Side-chain choices for a minibinder against MsrA

The most distinctive residue of this site on peptide methionine sulfoxide reductase MsrA is a lysine, whose long side chain offers both a greasy stem and a charged tip. Next to its helix runs another, carrying alanines and leucines among several glutamates.

Target sequence: MEKATFAAGCFWGVEEAFYDEPGVIATRVGYTGGTLENPTYQQVCSGTTGHAEAVEVTFEPARISYEQLLKIFWQSHDPTQLDRQGPDVGSQYRSAIFYHTDEQRVLAEASREALDLSGRYQRSVVTEVAPAATFWQAEEYHQKYHKKNGGGCGF

Starting 70-residue minibinder: DIVAVFLFVFNDKVDDPRLYQRIKRRLEELVQRYPLDEAFERLVEVLAEEGVSEKAIAIERRLFERFKNQ

In silico complex, binder last:
């Protein structure tokens, strides 16, 4: 099994994009890419920690490739929005790929370039591609939020 | 793997994972059999046979040139 880490705005929606995909074994939401250790949700929401809201995906490469995970990632958001995603403004909502291997780096960079060259967007793709760092798991109530709250809870 | 880089545009345009896997396997065979530049030119023929547009193939060519030494 391998790990992949993506940021594309509010991590509740991003986790939902991956959770039920065949070959995805586990997901967790959290904070990464910044400097504050043991951050809380409220600290990250300040926009001062450098952390992004992110999803760590554990997957089985024989069942789903990193390339297919990248396809899901790119389809899930607008990667031309700097330090925001839709109505969610702040660097914690930035588009980013945190690679775990050199092969992941090459694939991530190639996919970003391919998307830029495709002419799909009027603006450049701004997605950060950076090495994976410590992944700080978010509070338990954030995990699988949409599944727990959207799947019939009576909101 | 360089083959996955060459297939990214194809993967983005195709919703059928079985077709993606079939093409990936054919291209892995090409890379085993031919020098890289020749394998890429044969890749272009395979993509055209599978209906990949000239615009998408041109993007693949730019990616090939950018990443072939990585």
């Amino acid at each position: 099994m391998e790990k992949a880490t993506f940021a594309a705005g509010c991590f509740w929606g991003v986790e939902e994009a991956f959770y039920d995909e065949p070959g995805v074994i586990a997901t967790r939401v959290g904070y990464t890419g910044g400097t504050l250790e043991n951050p809380t949700y409220q600290q990250v929401c300040s926009g001062t920690t450098g952390h992004a809201e992110a999803v760590e995906v554990t997957f089985e490469p024989a069942r789903i490739s990193y390339e297919q995970l990248l396809k899901i990632f790119w389809q899930s958001h607008d990667p031309t929005q700097l330090d925001r995603q839709g109505p969610d403004v702040g660097s914690q909502y930035r588009s980013a790929i945190f690679y775990h291997t050199d092969e992941q780096r090459v694939l991530a960079e190639a996919s970003r370039e391919a998307l830029d060259l495709s002419g799909r967007y009027q603006r450049s793709v701004v997605t950060e591609v950076a090495p994976a760092a410590t992944f700080w798991q978010a509070e338990e109530y954030h995990q699988k939020y949409h599944k727990k709250n959207g799947g019939g809870c009576g909101f | 793997d360089i083959v996955a880089v060459f297939l990214f545009v194809f993967n983005d345009k195709v919703d059928d994972p079985r077709l993606y896997q079939r093409i990936k396997r054919r291209l892995e065979e090409l890379v085993q059999r031919y020098p890289l530049d020749e394998a890429f030119e044969r890749l272009v023929e395979v993509l055209a046979e599978e209906g990949v547009s000239e615009k998408a193939i041109a993007i693949e060519r730019r990616l090939f040139e950018r990443f072939k030494n990585q």

The structures here were computed rather than measured, so every binding effect is a prediction.

At the start, that lysine, target Lys71, formed a salt bridge with binder Asp15 and a hydrogen bond with the backbone of binder Val14. Binder helix 1 touched target Glu67, Ala110 and Ser111, while helix 4 lay along the target from Glu109 to Leu117.

Step 1 paired D1L with Q70N, and the binding outlook was likely neutral. At the binder's two ends, Leu1 traded a backbone hydrogen bond to target Glu103 for packing against Glu103 and Leu107, and Asn70 settled against target Val106. The added contact brought no clear gain, so the start remained the running best.

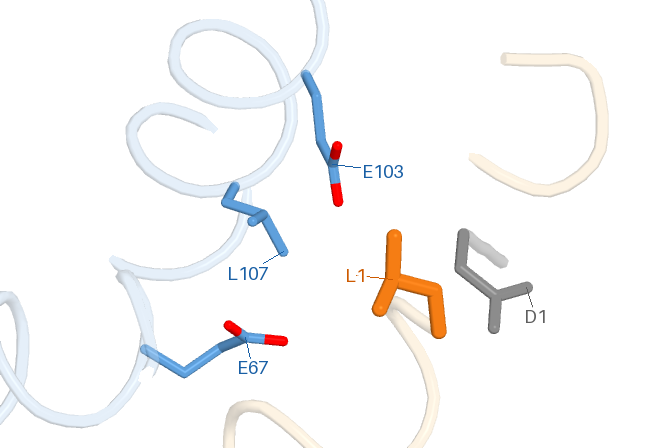
D1L near target Glu67, Glu103 and Leu107, with the old binder laid onto the new pose, the old side chain gray, the new one orange and target residues blue. The close-ups each come from a single predicted structure, whose polar contacts are dashed; the discussion ignores those that don't recur across predictions.

In step 2, the D1M variant looked like neither a better nor a worse predicted binder than the running best. Met1 also replaced the hydrogen bond to target Glu103 with packing, apparently an even exchange.

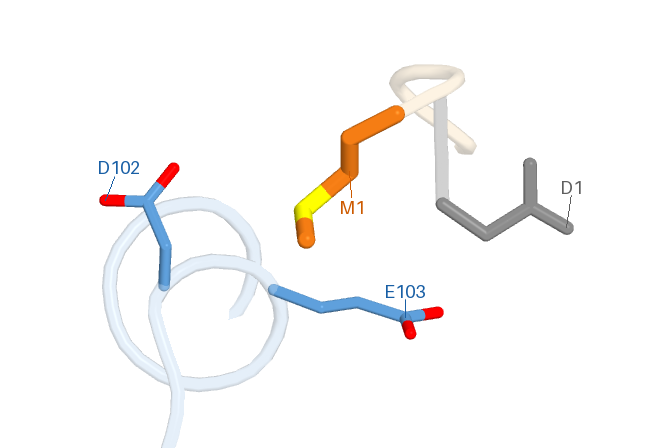
D1M beside target Asp102 and Glu103, with the old binder laid onto the new pose.

In step 3, D1M, A4R and N11S together were predicted to strengthen binding greatly and became the running best. In helix 1, Arg4 kept alanine's contact with target Glu67, added a salt bridge to it and reached Leu107. Ser11 hydrogen-bonded to target Lys71, where asparagine had made no lasting contact, and Met1 spread over target Glu103, Val106 and Leu107.

The pose shifted, breaking the binder's Asp15 salt bridge, but binder Phe8, Lys55 and Arg62 gained contacts with target Lys71, Ser118 and Glu113, respectively. D1M had been neutral alone, so the gain presumably needed at least one of its companions.

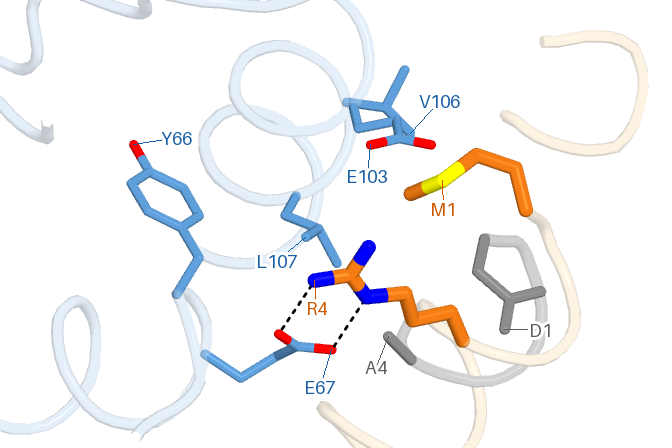
D1M and A4R with target Tyr66, Glu67, Glu103, Val106 and Leu107.

With F6I and L63I in step 4, the complex was expected to be more stable, and both were carried forward. In helix 4, Ile63 kept leucine's contacts with target Glu113 and Ala114 and added Ala110, from which binder Val5 withdrew. Binder Ile59 also reached target Ser118. Alanines leave room for a branched side chain to sit close, which may explain the gain, though F6I could have helped without touching the target.

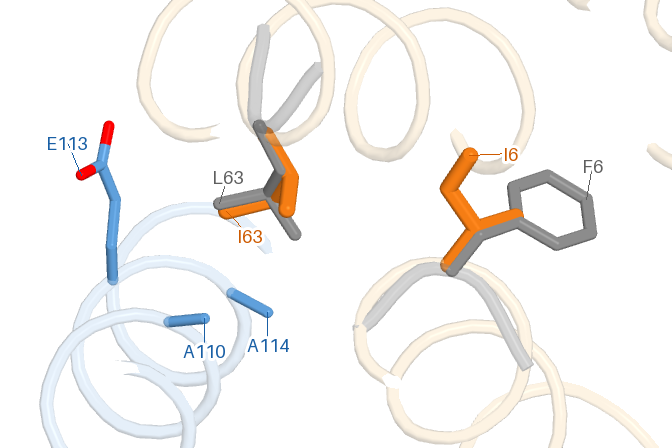
L63I and F6I, shown with target Ala110, Glu113 and Ala114.

Step 5 combined S11Y, D12W and R66Y, and the predicted binding outlook was strongly negative. Tyr11 still hydrogen-bonded to target Lys71, and Trp12 gained packing against target Leu70, Lys71 and Trp74. However, the pose moved, binder position 66 gave up its salt bridge with target Glu113 for contacts with Asp102 and Val106, and binder Met1 lost its packing. The aromatics apparently cost more than they added.

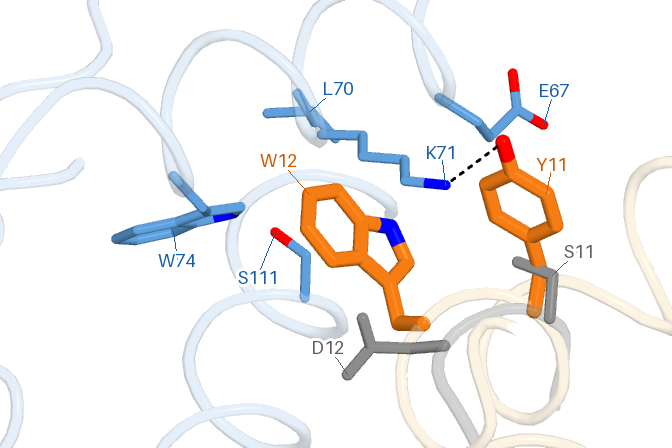
D12W and S11Y near target Leu70, Lys71 and Trp74.

The I63A variant of step 6 looked like a far worse binder than the running best in the models. Ile63 had covered target Ala110, Glu113 and Ala114, and with alanine the binder could not be placed reliably. A methyl group was probably too short to reach across.

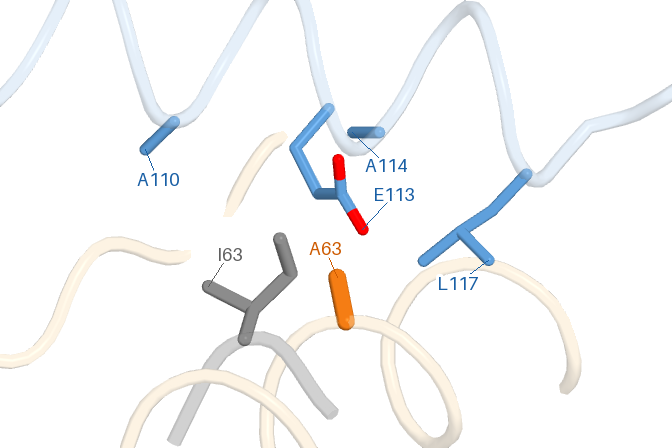
I63A with target Ala110, Glu113, Ala114 and Leu117.

In step 7, D12M was predicted to strengthen binding and joined the running best. Asp12, in helix 1, had only grazed target Lys71, whereas methionine rested against target Ser111. Binder Phe8 also reached target Leu107, and binder Ser11 added a backbone hydrogen bond to target Lys71. A flexible nonpolar chain seemed to seat this helix better than a short acid.

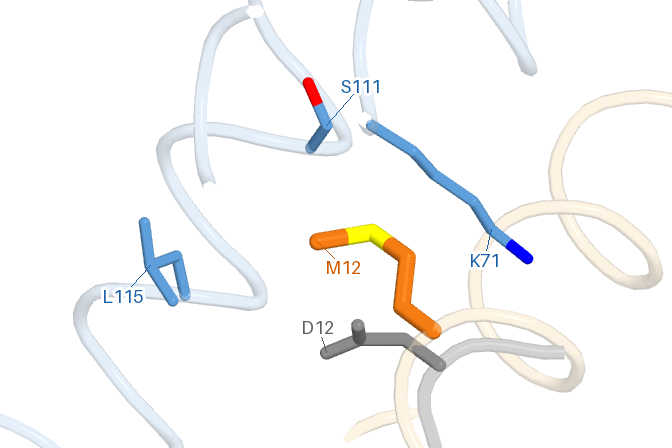
D12M among target Lys71, Ser111 and Leu115.

Once the binder acquired F67M in step 8, the modelled complex was less stable. The helix 4 ring had covered target Glu109 and Ala110, but methionine went to Val106 instead. Binder Ile63 lost target Ala110, and binder Gln70 lost its hydrogen bond to target Arg105, suggesting that the ring also steadied its neighbors.

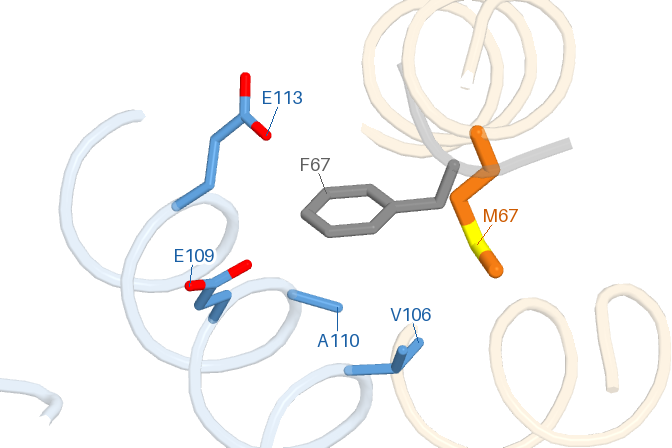
F67M with target Val106, Glu109, Ala110 and Glu113.

Step 9 brought M1I, M12S and Q70D, with a likely negative binding outlook. Ile1 kept methionine's partners, and Asp70 turned the hydrogen bond with target Arg105 into a salt bridge. Ser12, however, lost target Ser111, and the other contacts gained in step 7 disappeared. Shortening position 12 was a plausible cause, but it was not isolated.

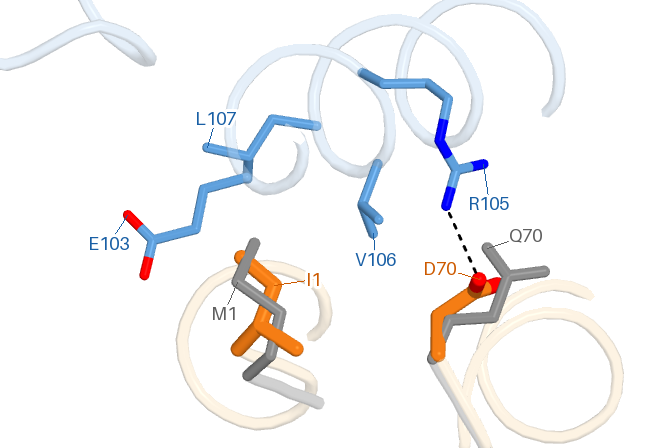
M1I and Q70D with target Glu103, Arg105, Val106 and Leu107.

In step 10, the V5T variant looked level with the running best in predicted binding. Valine and threonine have similar shapes, and both merely brushed target Val106, Leu107 and Ala110 from helix 1. Valine stayed.

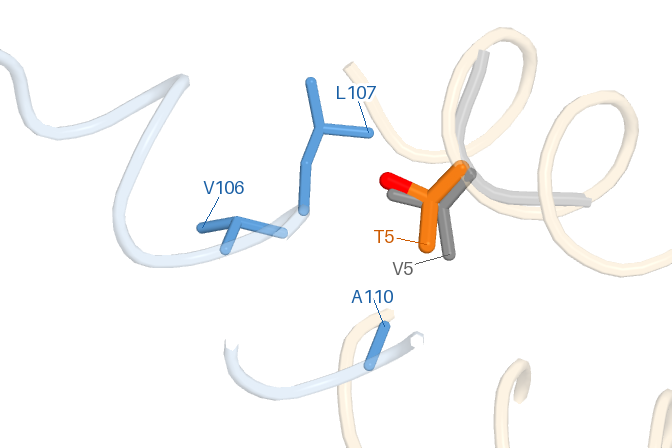
V5T near target Val106, Leu107 and Ala110.

In step 11, V9F was predicted to weaken binding sharply. Either residue touched target Ala114, but with phenylalanine, binder Arg4 lost its packing against target Glu67 and binder Phe8 lost target Leu107. The larger ring may have propped helix 1 away from the surface.

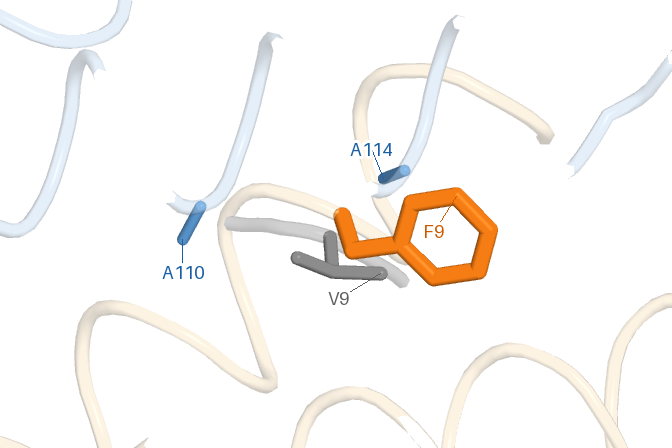
V9F opposite target Ala110 and Ala114.

With Q32R, K55H and E60L in step 12, the complex was expected to be about as stable as before, and none was kept. Binder positions 32, in helix 2, and 60, in helix 4, had no persistent target contact either way. His55 reproduced lysine's packing against target Ser118 and its hydrogen bond to that backbone.

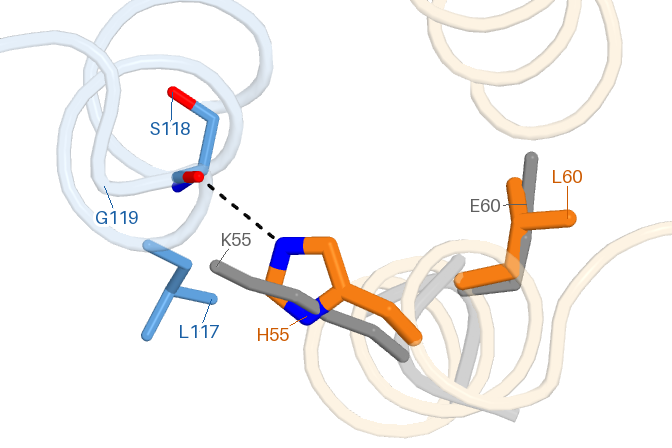
K55H and E60L, shown with target Leu117, Ser118 and Gly119.

For M1L, E28Y and K55H in step 13, the binding outlook was likely negative. Leu1 missed target Leu107, His55 bonded to the backbone of target Leu117 instead of Ser118, and Tyr28 in helix 2 stayed off the interface. Binder Arg4 and Phe8 each lost some packing. Since K55H had been tolerated in step 12, M1L was a reasonable but unproven suspect.

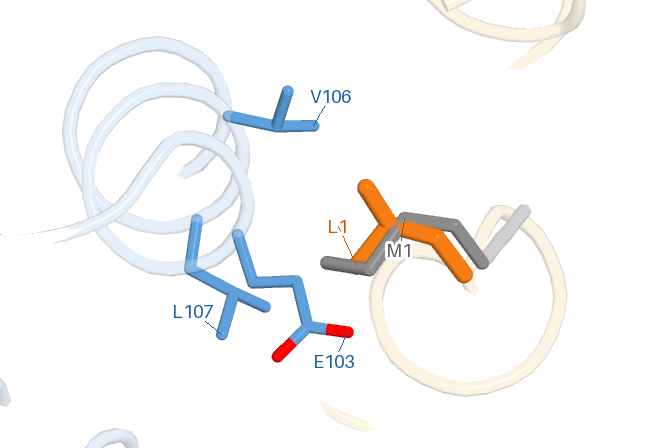
M1L with target Glu103, Val106 and Leu107.

The V5I, F8W and K55M variant of step 14 looked like a worse predicted binder than the running best. Phe8 had touched target Glu67, Leu70, Lys71, Leu107 and Ser111. Tryptophan gained target Trp74 and a hydrogen bond to the Glu67 backbone, but lost both leucines and the lysine. Met55, lacking a side-chain donor, let go of target Ser118, and Ile5 gained target Ala110 as binder Ile63 lost it. Any of the three mutations could have contributed.

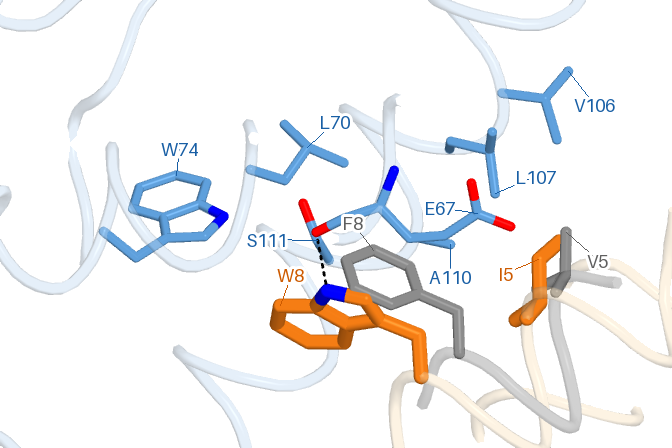
F8W and V5I amid target Glu67, Leu70, Trp74, Leu107, Ala110 and Ser111.

In step 15, V5R was predicted to weaken binding. Where valine had made only glancing contact, arginine formed a salt bridge with target Glu67 and leaned on Leu107. The pose shifted and binder Met1 lost its packing, so the new charge pair may have drawn the binder out of position.

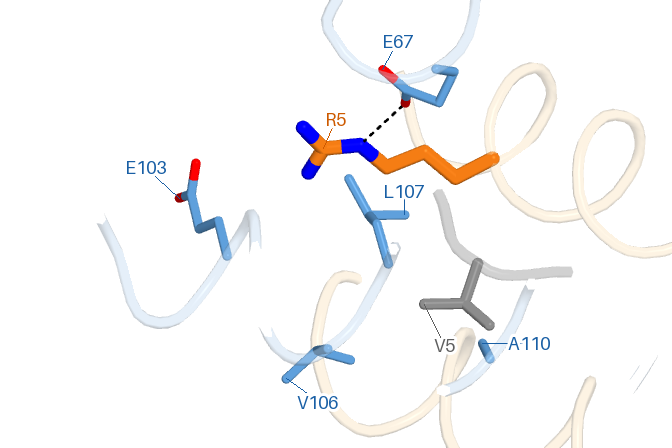
V5R with target Glu67, Glu103, Val106, Leu107 and Ala110.

With F8R in step 16, the complex was expected to be far less stable. No reliable pose emerged, so the new contacts were unknown. Presumably a charged group was poorly suited to the space the ring had filled by target Leu70 and Leu107.

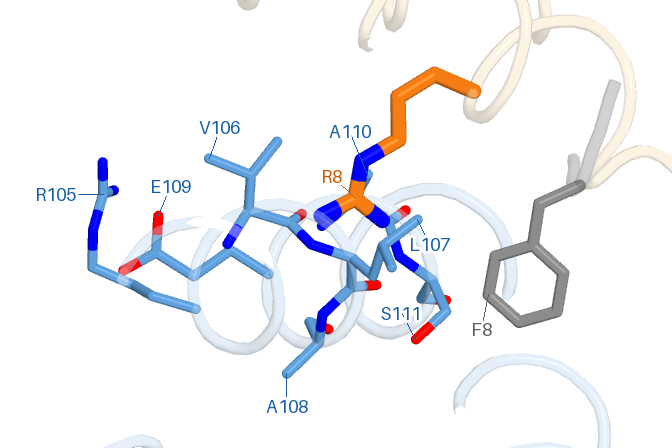
F8R laid onto the earlier design's pose, beside target Arg105 through Ser111.

Step 17 paired M1L with F8A, and the binding outlook was likely negative. Ala8 retained only target Glu67, and Leu1 again missed target Leu107. Binder Val14 and Asp15 regained their starting bonds to target Lys71, apparently too little to offset the lost packing.

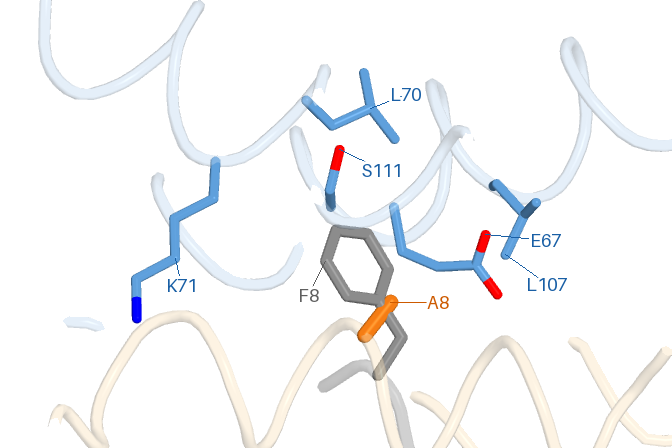
F8A with target Glu67, Leu70, Lys71, Leu107 and Ser111.

The overall best was the step 7 design, carrying D1M, A4R, F6I, N11S, D12M and L63I. It was predicted to bind far better than the start, with a confidently modelled interface.

Final sequence: MIVRVILFVFSMKVDDPRLYQRIKRRLEELVQRYPLDEAFERLVEVLAEEGVSEKAIAIERRIFERFKNQ

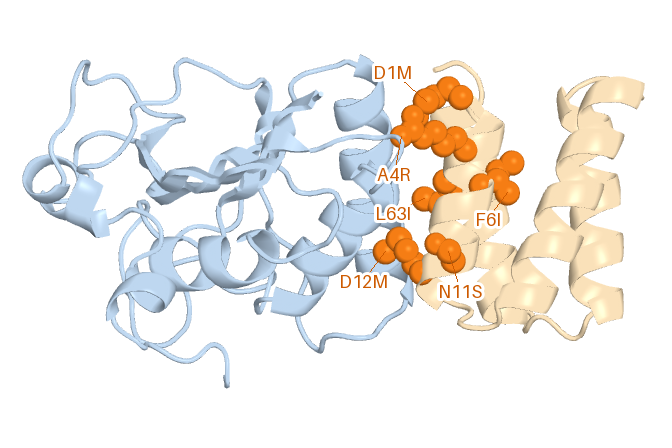
The whole final complex, with the target pale blue, the binder pale orange and side chains that differ from the start as orange spheres.

The predictions favored a nonpolar center with carefully sized side chains. On binder helix 1, that meant phenylalanine at 8 by target Leu70 and Leu107, a small valine at 9 against target Ala114, and methionine at 12 against target Ser111. On helix 4, it meant isoleucines at 59 and 63 and phenylalanine at 67 along the target's Ala110 and Ala114 face.

Around that center, the favored design had Met1 over target Val106 and Leu107, Arg4 paired with target Glu67, and Arg62 and Arg66 paired with target Glu113. Binder Ser11, Lys55 and Gln70 hydrogen-bonded to target Lys71, Ser118 and Arg105, respectively. The predictions disfavored arginine at binder positions 5 or 8, a bulky ring at 9, truncation at 63 and methionine at 67, and they generally did not reward new contacts made at the expense of this packing.